# Designing a minibinder against a bacterial phosphoesterase

The target is a bacterial phosphoesterase, an enzyme of the kind that hydrolyzes phosphate esters.

Target sequence: MKIGIISDTHDHLIKIKEAVDIFLLHKVDLVLHAGDFVAPFSLHPLNDSGISWFGVFGNNDGEKEGLLKFSSGRIKESPFFIEEEGKKIALTHIFQEVEADIIIFGHTHKPQIEEKDGKLLINPGEACGWLSNKSSVVIFDLASFKPQLIYF

The binder is a 93-residue miniprotein.

Starting sequence: QRLRLSPRERFEIQRKGLSEASRLYWRYVGGEDMDREYRIEDEFLRALERGDEERWDRAVEELERAIEDPEQRRDARSRLRSPEFRGRLRRLR

Folding the sequences together gives this model.
């Protein structure tokens, strides 16, 4: 199973579309979004992609009713837990120490892939690219347990 | 008066501008033609990159042309050309 990991999209439709194209090219089976979508219209590229996805609310996601409606309930409160292929995945916007094999987070706009205390920590960085001039996502191969950071 | 913006200040001005333009597009035009939405959004983004008020105004006119209802066109123009926002846009220069 390949998981596309994205965060901090901040309404940047062009960069979101580019990220979705990367996920399609790598045949991603599931997208996990670590938050800061901002407005409901920003969900368009994910909804149109045909890829299953879930997300969590970030600190800038104030239009919760619209985000819930337009995501068909796919956006959850942090932390959100998913179990796939026997691995427990935690999805949160602001980093939290929780029981999981993999902890995915965002918020800092800085990509981070790190193993700590038997857990894999993944921050895909900012998809919007405004702070660093470098948009990024992670493709995570769950079977091999290997993340790949991709800049765009 | 500031002579330069921090990266975070620049980010917030650019994000808010793009978000407001895209919200109005979504609200008044809708998401049926994503290619048109991306083209119009790109014009707003290019204006925001350099604080280009003339380019911003042309992008607003393109958005207005996509909006069918005259009252909604007036609302979009009023919001996107407010004095407060134009002052922020000039700070990106």

The site spans loops and helices. The target's loops supply His10, Asp11, His12, Glu63, His109, Trp130 and Leu131, while its helices supply Leu13, Ile14, Lys17, Phe41 and His44. The binder meets this mixture of rings, aliphatic groups and charges with its first two helices.

All structures and binding changes here are computational predictions, unconfirmed by measurement. Each variant makes replacements in the binder and is compared with the best design so far.

## 1. Gln14 to Glu and Glu41 to Lys

With Gln14 to Glu and Glu41 to Lys, the prediction looks like a step backward. Originally, binder Gln14 grazes the target's Trp130, and binder Glu41 rests against the target's Leu13. The variant has no reliable placement on the target. One replacement adds a charge and the other reverses one, and their effects cannot be separated.

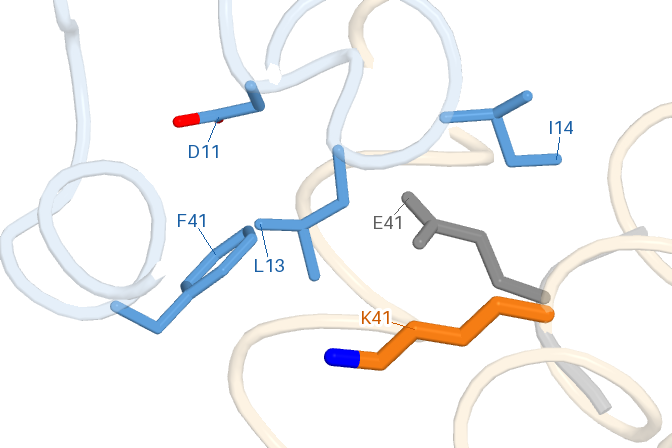
Glu41 to Lys, overlaid on the earlier pose near target Asp11, Leu13, Ile14 and Phe41, with the old side chain gray, the new one orange and target residues blue. In every panel, a dashed line is a polar contact in that particular model; the text counts only contacts that most of the models share.

## 2. Phe11 to Tyr and Ser19 to Asp

The variant with Phe11 to Tyr and Ser19 to Asp is predicted to underperform the starting design. On the binder's first helix, Phe11 nestles among the target's His10, His109, Trp130 and Leu131, and Ser19 hydrogen-bonds to the target's Asp11. The new binding arrangement is uncertain. An added hydroxyl could crowd the ring's surroundings, or the new aspartate could repel the target's.

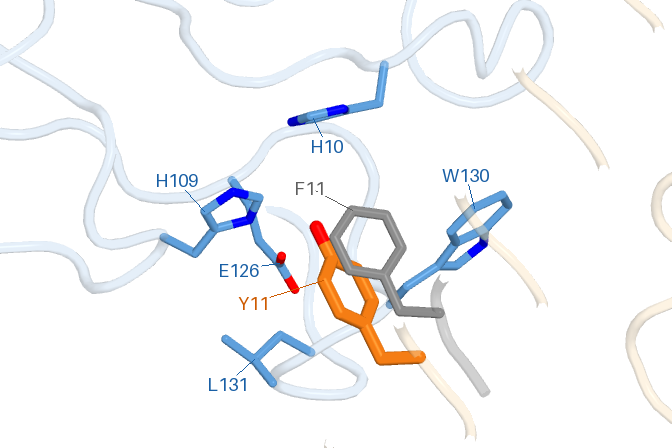
Phe11 to Tyr, with target His10, His109, Glu126, Trp130 and Leu131.

## 3. Phe11 to Leu

All told, the Phe11 to Leu variant is expected to bind more weakly. The ring's contacts with target His10, His109, Trp130 and Leu131 give way to an unresolved pose. Since leucine is also hydrophobic, this lone replacement suggests that the size or flat aromatic face of phenylalanine matters.

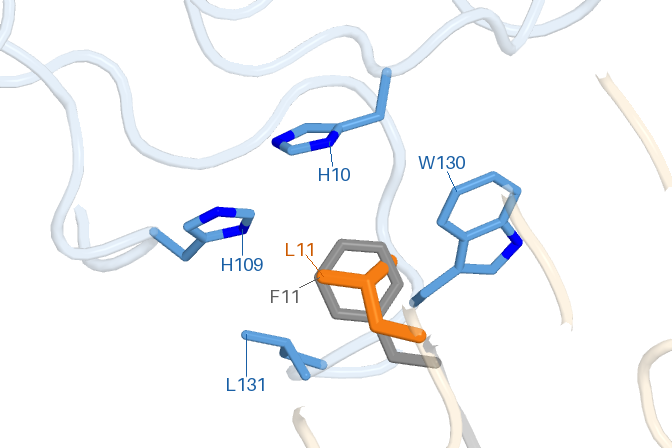
Phe11 to Leu, with target His10, His109, Trp130 and Leu131.

## 4. Phe11 to Arg and Arg23 to Gln

Under Phe11 to Arg and Arg23 to Gln, predicted binding is worse. Binder Arg23 starts out against the target's Phe41, forming a salt bridge with the target's Glu63. The variant removes that charge and puts a charged chain in place of the binder's ring at position 11. Either could explain why no dependable complex emerges.

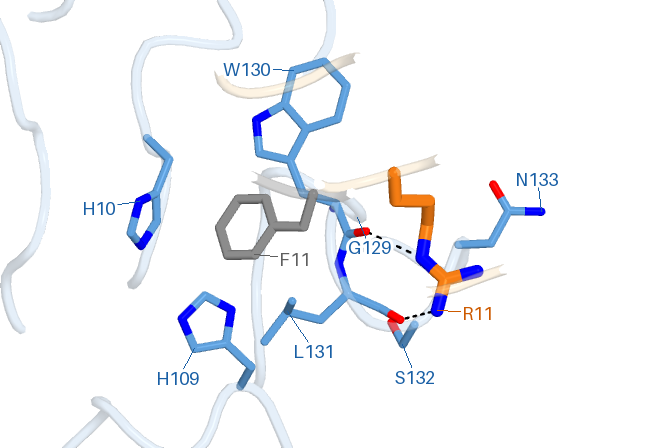
Phe11 to Arg, with target residues including His10, His109, Trp130 and Leu131.

## 5. Glu37 to Asp and Glu41 to Asp

Changing Glu37 to Asp and Glu41 to Asp seems to hurt predicted binding. On the binder's second helix, Glu37 lightly brushes the target's Leu13, Phe41 and His44, while Glu41 lies against that same leucine. The variant's position is uncertain. Aspartate keeps the charge but is shorter and less favorable in helices, which could matter at either place.

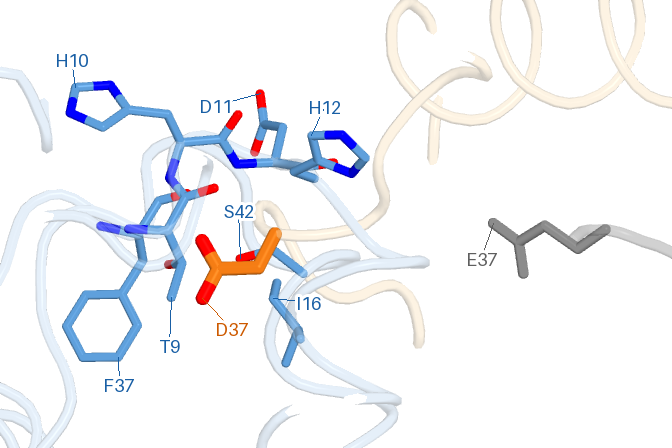
Glu37 to Asp, overlaid on the earlier pose, with target residues including His10, Asp11, His12 and Phe37.

## 6. Arg8 to Lys and Phe11 to Asn

The mutant with Arg8 to Lys and Phe11 to Asn looks like a setback in the prediction. Binder Arg8 only skims the target's Leu131, whereas binder Phe11 sits within the cluster around the target's Trp130. No trustworthy pose results. Losing the ring to a small amide is the likelier cause, given the leucine result, but this pair cannot establish it.

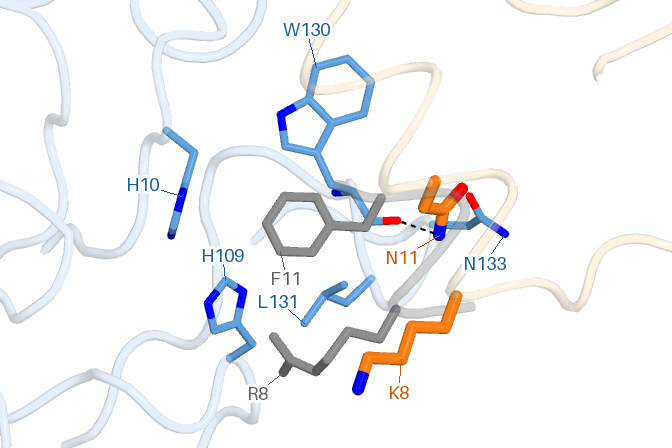
Phe11 to Asn and Arg8 to Lys, with target His10, His109, Trp130, Leu131 and Asn133.

## 7. Leu18 to Val

The Leu18 to Val variant's predicted binding parallels that of the starting design. Both side chains lean on the target's Trp130 from the first helix, so a smaller hydrophobic group apparently suffices. Leucine is retained.

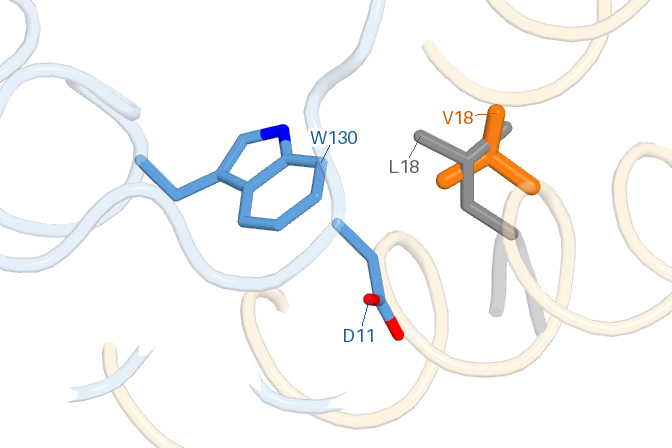
Leu18 to Val, with target Asp11 and Trp130.

## 8. Tyr38 to Phe

All told, the Tyr38 to Phe variant is predicted to bind about the same. Either ring, projecting from the second helix, lies against the target's Leu13 and Lys17. The hydroxyl therefore seems to contribute little. Tyrosine stays.

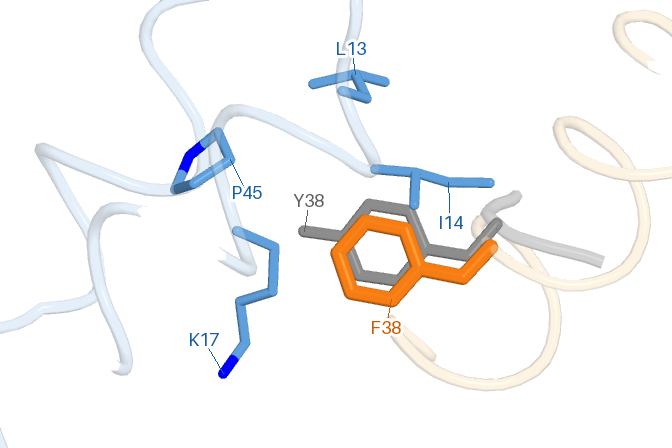
Tyr38 to Phe, with target Leu13, Ile14, Lys17 and Pro45.

## 9. Glu41 to Tyr

Under Glu41 to Tyr, predicted binding is essentially unaffected. The binder shifts, however, and this position trades the target's Leu13 for the target's Phe41. Binder Pro7, Trp26 and Met34 gain contacts with target Leu131, Gly66 and Phe70, respectively. Meanwhile, binder Ser19 loses its hydrogen bond to target Asp11, and binder Ser22 and Trp26 leave target Phe41. Gains and losses may cancel, and the replacement is not kept.

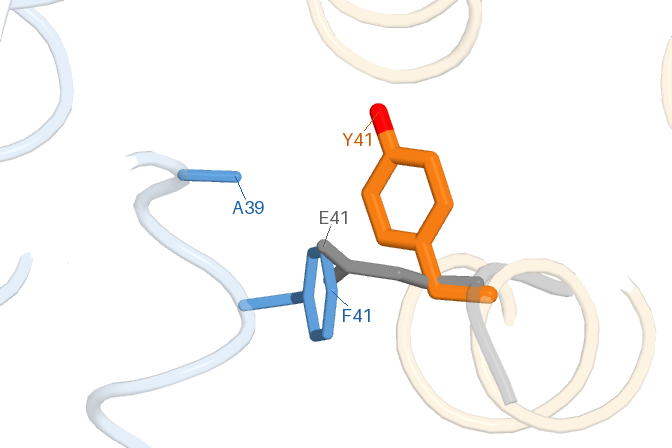
Glu41 to Tyr, with the old binder overlaid on the new pose beside target Ala39 and Phe41.

## 10. Glu41 to Asp

The Glu41 to Asp change seems to hurt computed binding. Glutamate reaches the target's Leu13, but with aspartate the binder has no well-defined placement. This replacement from variant 5 is thus unfavorable by itself. Charge is unchanged, so reach or helix stability may be responsible, consistent with the longer, neutral tyrosine being tolerated.

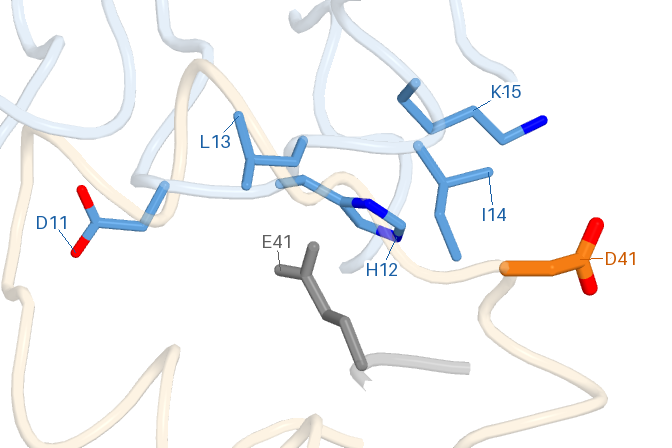
Glu41 to Asp, overlaid on the earlier pose near target Asp11, His12, Leu13, Ile14 and Lys15.

## 11. Arg8 to His

The Arg8 to His mutant looks like a wash in the prediction. Both residues make only glancing contact with the target's Leu131, suggesting that this first-helix position is peripheral. The starting design remains the best design so far.

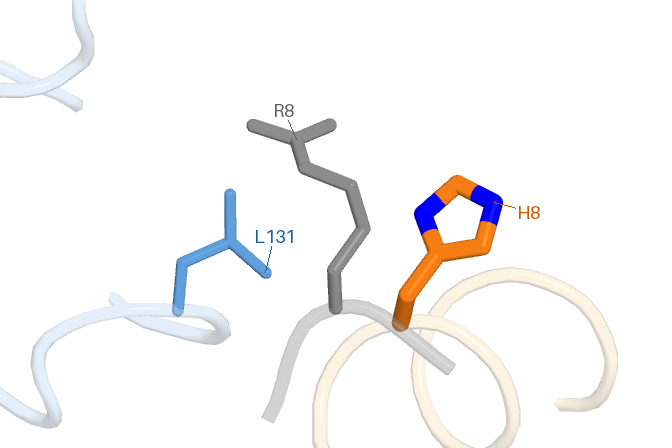
Arg8 to His, with target Leu131.

## 12. Leu45 to Val

The Leu45 to Val variant is predicted to outperform the starting design by a wide margin. On the second helix, leucine touches the target's His12, while valine touches both His12 and Trp130. Binder Leu18 also gains contact with target His12, and binder Glu41 now hydrogen-bonds to the backbone of target Leu13 and Ile14.

A smaller side chain thus accompanies a more extensive interface. Plausibly, compact valine lets the helix settle closer, bringing the glutamate within reach of backbone amides. This becomes the best design so far.

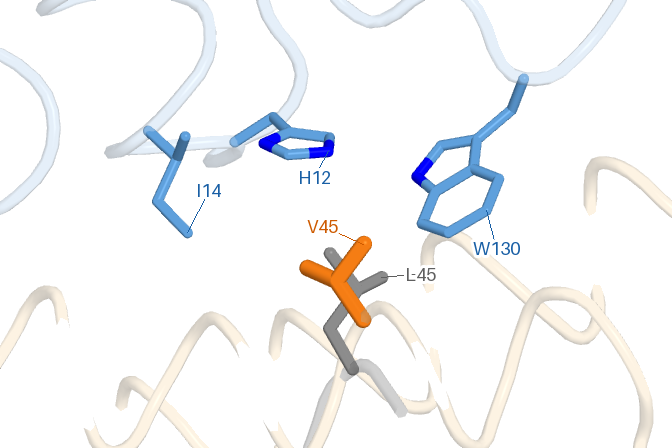
Leu45 to Val, with target His12, Ile14 and Trp130.

## 13. Val45 to His

All told, the Val45 to His variant is expected to bind far more weakly. Valine fits against the target's His12 and Trp130, whereas histidine leaves the complex poorly defined. A larger, more polar ring probably suits this space badly, in keeping with valine's advantage over leucine. Valine stays.

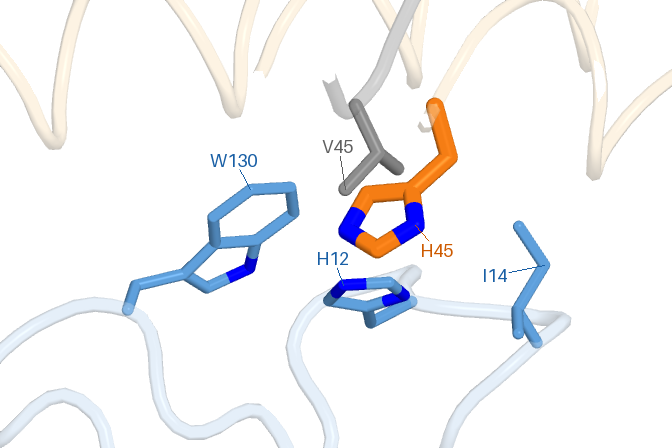
Val45 to His, with target His12, Ile14 and Trp130.

## 14. Pro7 to Ala and Ser22 to Leu

Under Pro7 to Ala and Ser22 to Leu, predicted binding is better. The partners of these first-helix positions do not change: position 7 grazes the target's Leu131, and position 22 rests on the target's Phe41. Leucine may cover that ring more fully than serine, and alanine may suit the helix better than proline, but neither is tested alone. Both join Val45 in the best design so far.

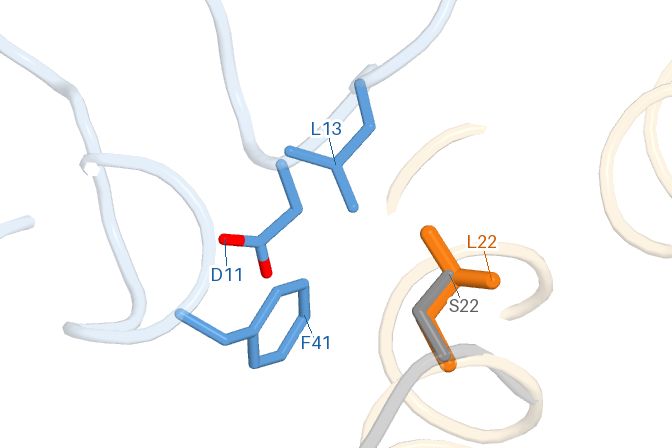
Ser22 to Leu, with target Asp11, Leu13 and Phe41.

## 15. Glu37 to Asp

The Glu37 to Asp change seems to hurt predicted binding badly. Glutamate only brushes the target's Leu13, and aspartate keeps no consistent contact. Binder Met34 also loses touch with the target's His44. These small losses hardly explain so large a drop, though a less stable second helix might contribute. Glutamate is retained.

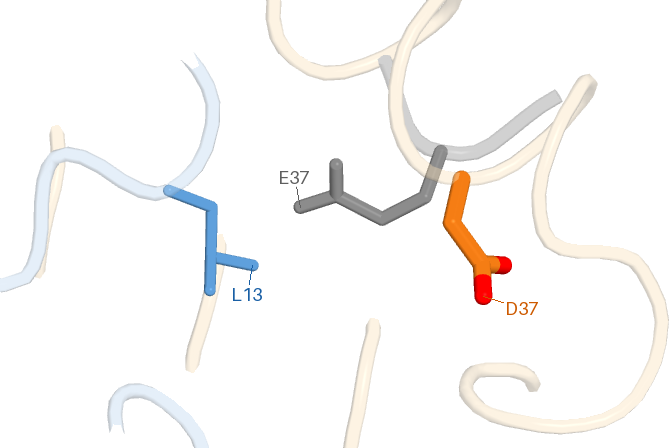
Glu37 to Asp, with target Leu13.

## 16. Phe11 to Arg and Arg23 to Glu

With Phe11 to Arg and Arg23 to Glu, the prediction looks like a large step backward. The binder gives up the ring that meets target His10, His109, Trp130 and Leu131, and puts an acid in place of the salt-bridge partner of target Glu63. No credible pose remains. Lost packing and charge repulsion are both plausible causes.

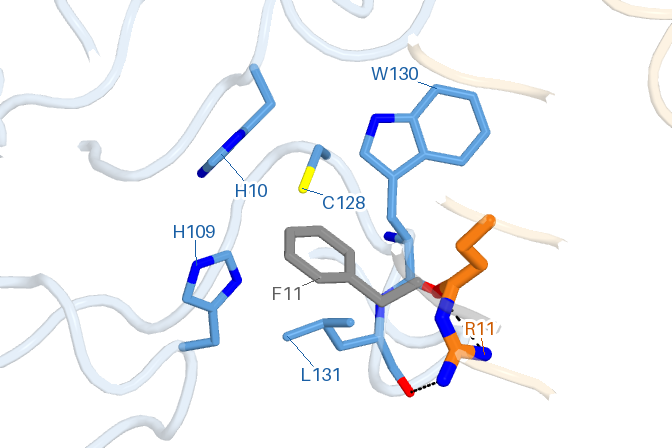
Phe11 to Arg, with target His10, His109, Cys128, Trp130 and Leu131.

## 17. Arg23 to Gln and Tyr38 to Lys

The variant with Arg23 to Gln and Tyr38 to Lys is predicted to fall far short of the best design so far. Beforehand, binder Arg23 pairs with target Glu63, and binder Tyr38 covers target Leu13, Ile14 and Lys17. Afterward, the placement is unreliable. Glutamine cannot form a salt bridge, and lysine replaces a ring with a positive charge near the target's own lysine, so either could be responsible.

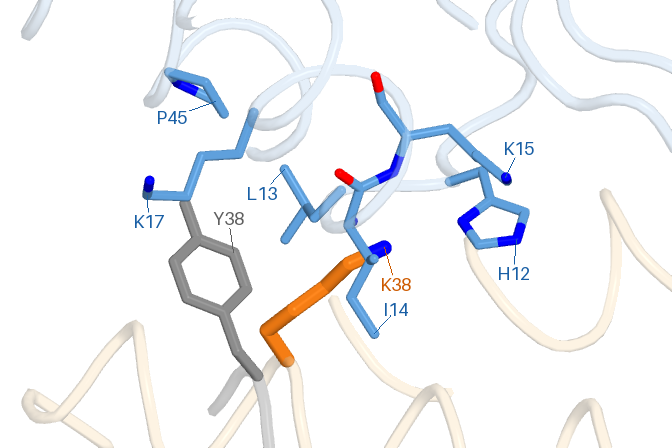
Tyr38 to Lys, overlaid on the earlier pose, with target residues including Leu13, Ile14 and Lys17.

## 18. Arg23 to Lys

All told, the Arg23 to Lys variant is predicted to bind much more weakly. Arginine's salt bridge to target Glu63 disappears, and lysine finds no lasting partner. As the pose shifts, binder Arg15 loses its contact with target His10 and its hydrogen bond to target Asn60, and binder Met34 leaves target His44. Positive charge alone appears insufficient: arginine's reach and broad guanidinium group probably matter.

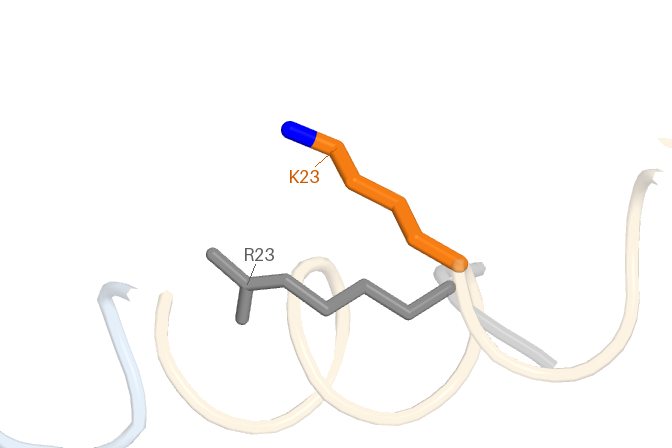
Arg23 to Lys, with the old binder overlaid on the new pose and no target residue near enough to draw.

## The resulting design

The best design overall is variant 14, carrying Pro7 to Ala, Ser22 to Leu and Leu45 to Val. It is predicted to bind far better than the starting design, with a confidently modelled interface.

Final sequence: QRLRLSARERFEIQRKGLSEALRLYWRYVGGEDMDREYRIEDEFVRALERGDEERWDRAVEELERAIEDPEQRRDARSRLRSPEFRGRLRRLR

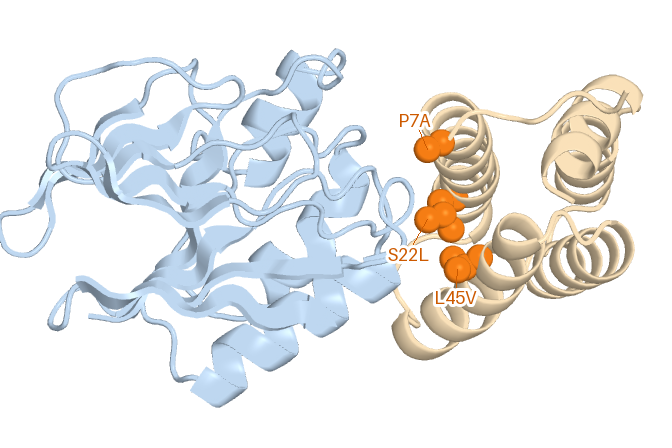
The final complex, with the target pale blue, the binder pale orange and side chains that differ from the start as orange spheres.

## What this target wants from a binder

On the first helix, the predictions favor phenylalanine at position 11, among the target's His10, His109, Trp130 and Leu131, and arginine at 23, paired with the target's Glu63. Between them, binder Arg15 and Ser19 hydrogen-bond to target Asn60 and Asp11, though neither is tested alone. Binder Leu22 and Trp26 give the target's Phe41 hydrophobic cover, with leucine supported only in combination with Ala7. Positions 8 and 18 tolerate histidine and valine, respectively, in the starting design.

On the second helix, the predictions favor a compact hydrophobic residue at 45, where valine meets the target's His12 and Trp130. Glutamate at 41 reaches the backbone of target Leu13 and Ile14, and an aromatic ring at 38 lies against target Leu13 and Lys17, apparently without needing a hydroxyl. Binder Glu37 is worth keeping despite its slight contact.

The predictions disfavor giving up the ring at 11, adding bulk at 45, replacing Arg23 even with lysine, and shortening Glu37 or Glu41 to aspartate. At these binder positions, length and shape appear to matter even when charge or hydrophobic character is preserved.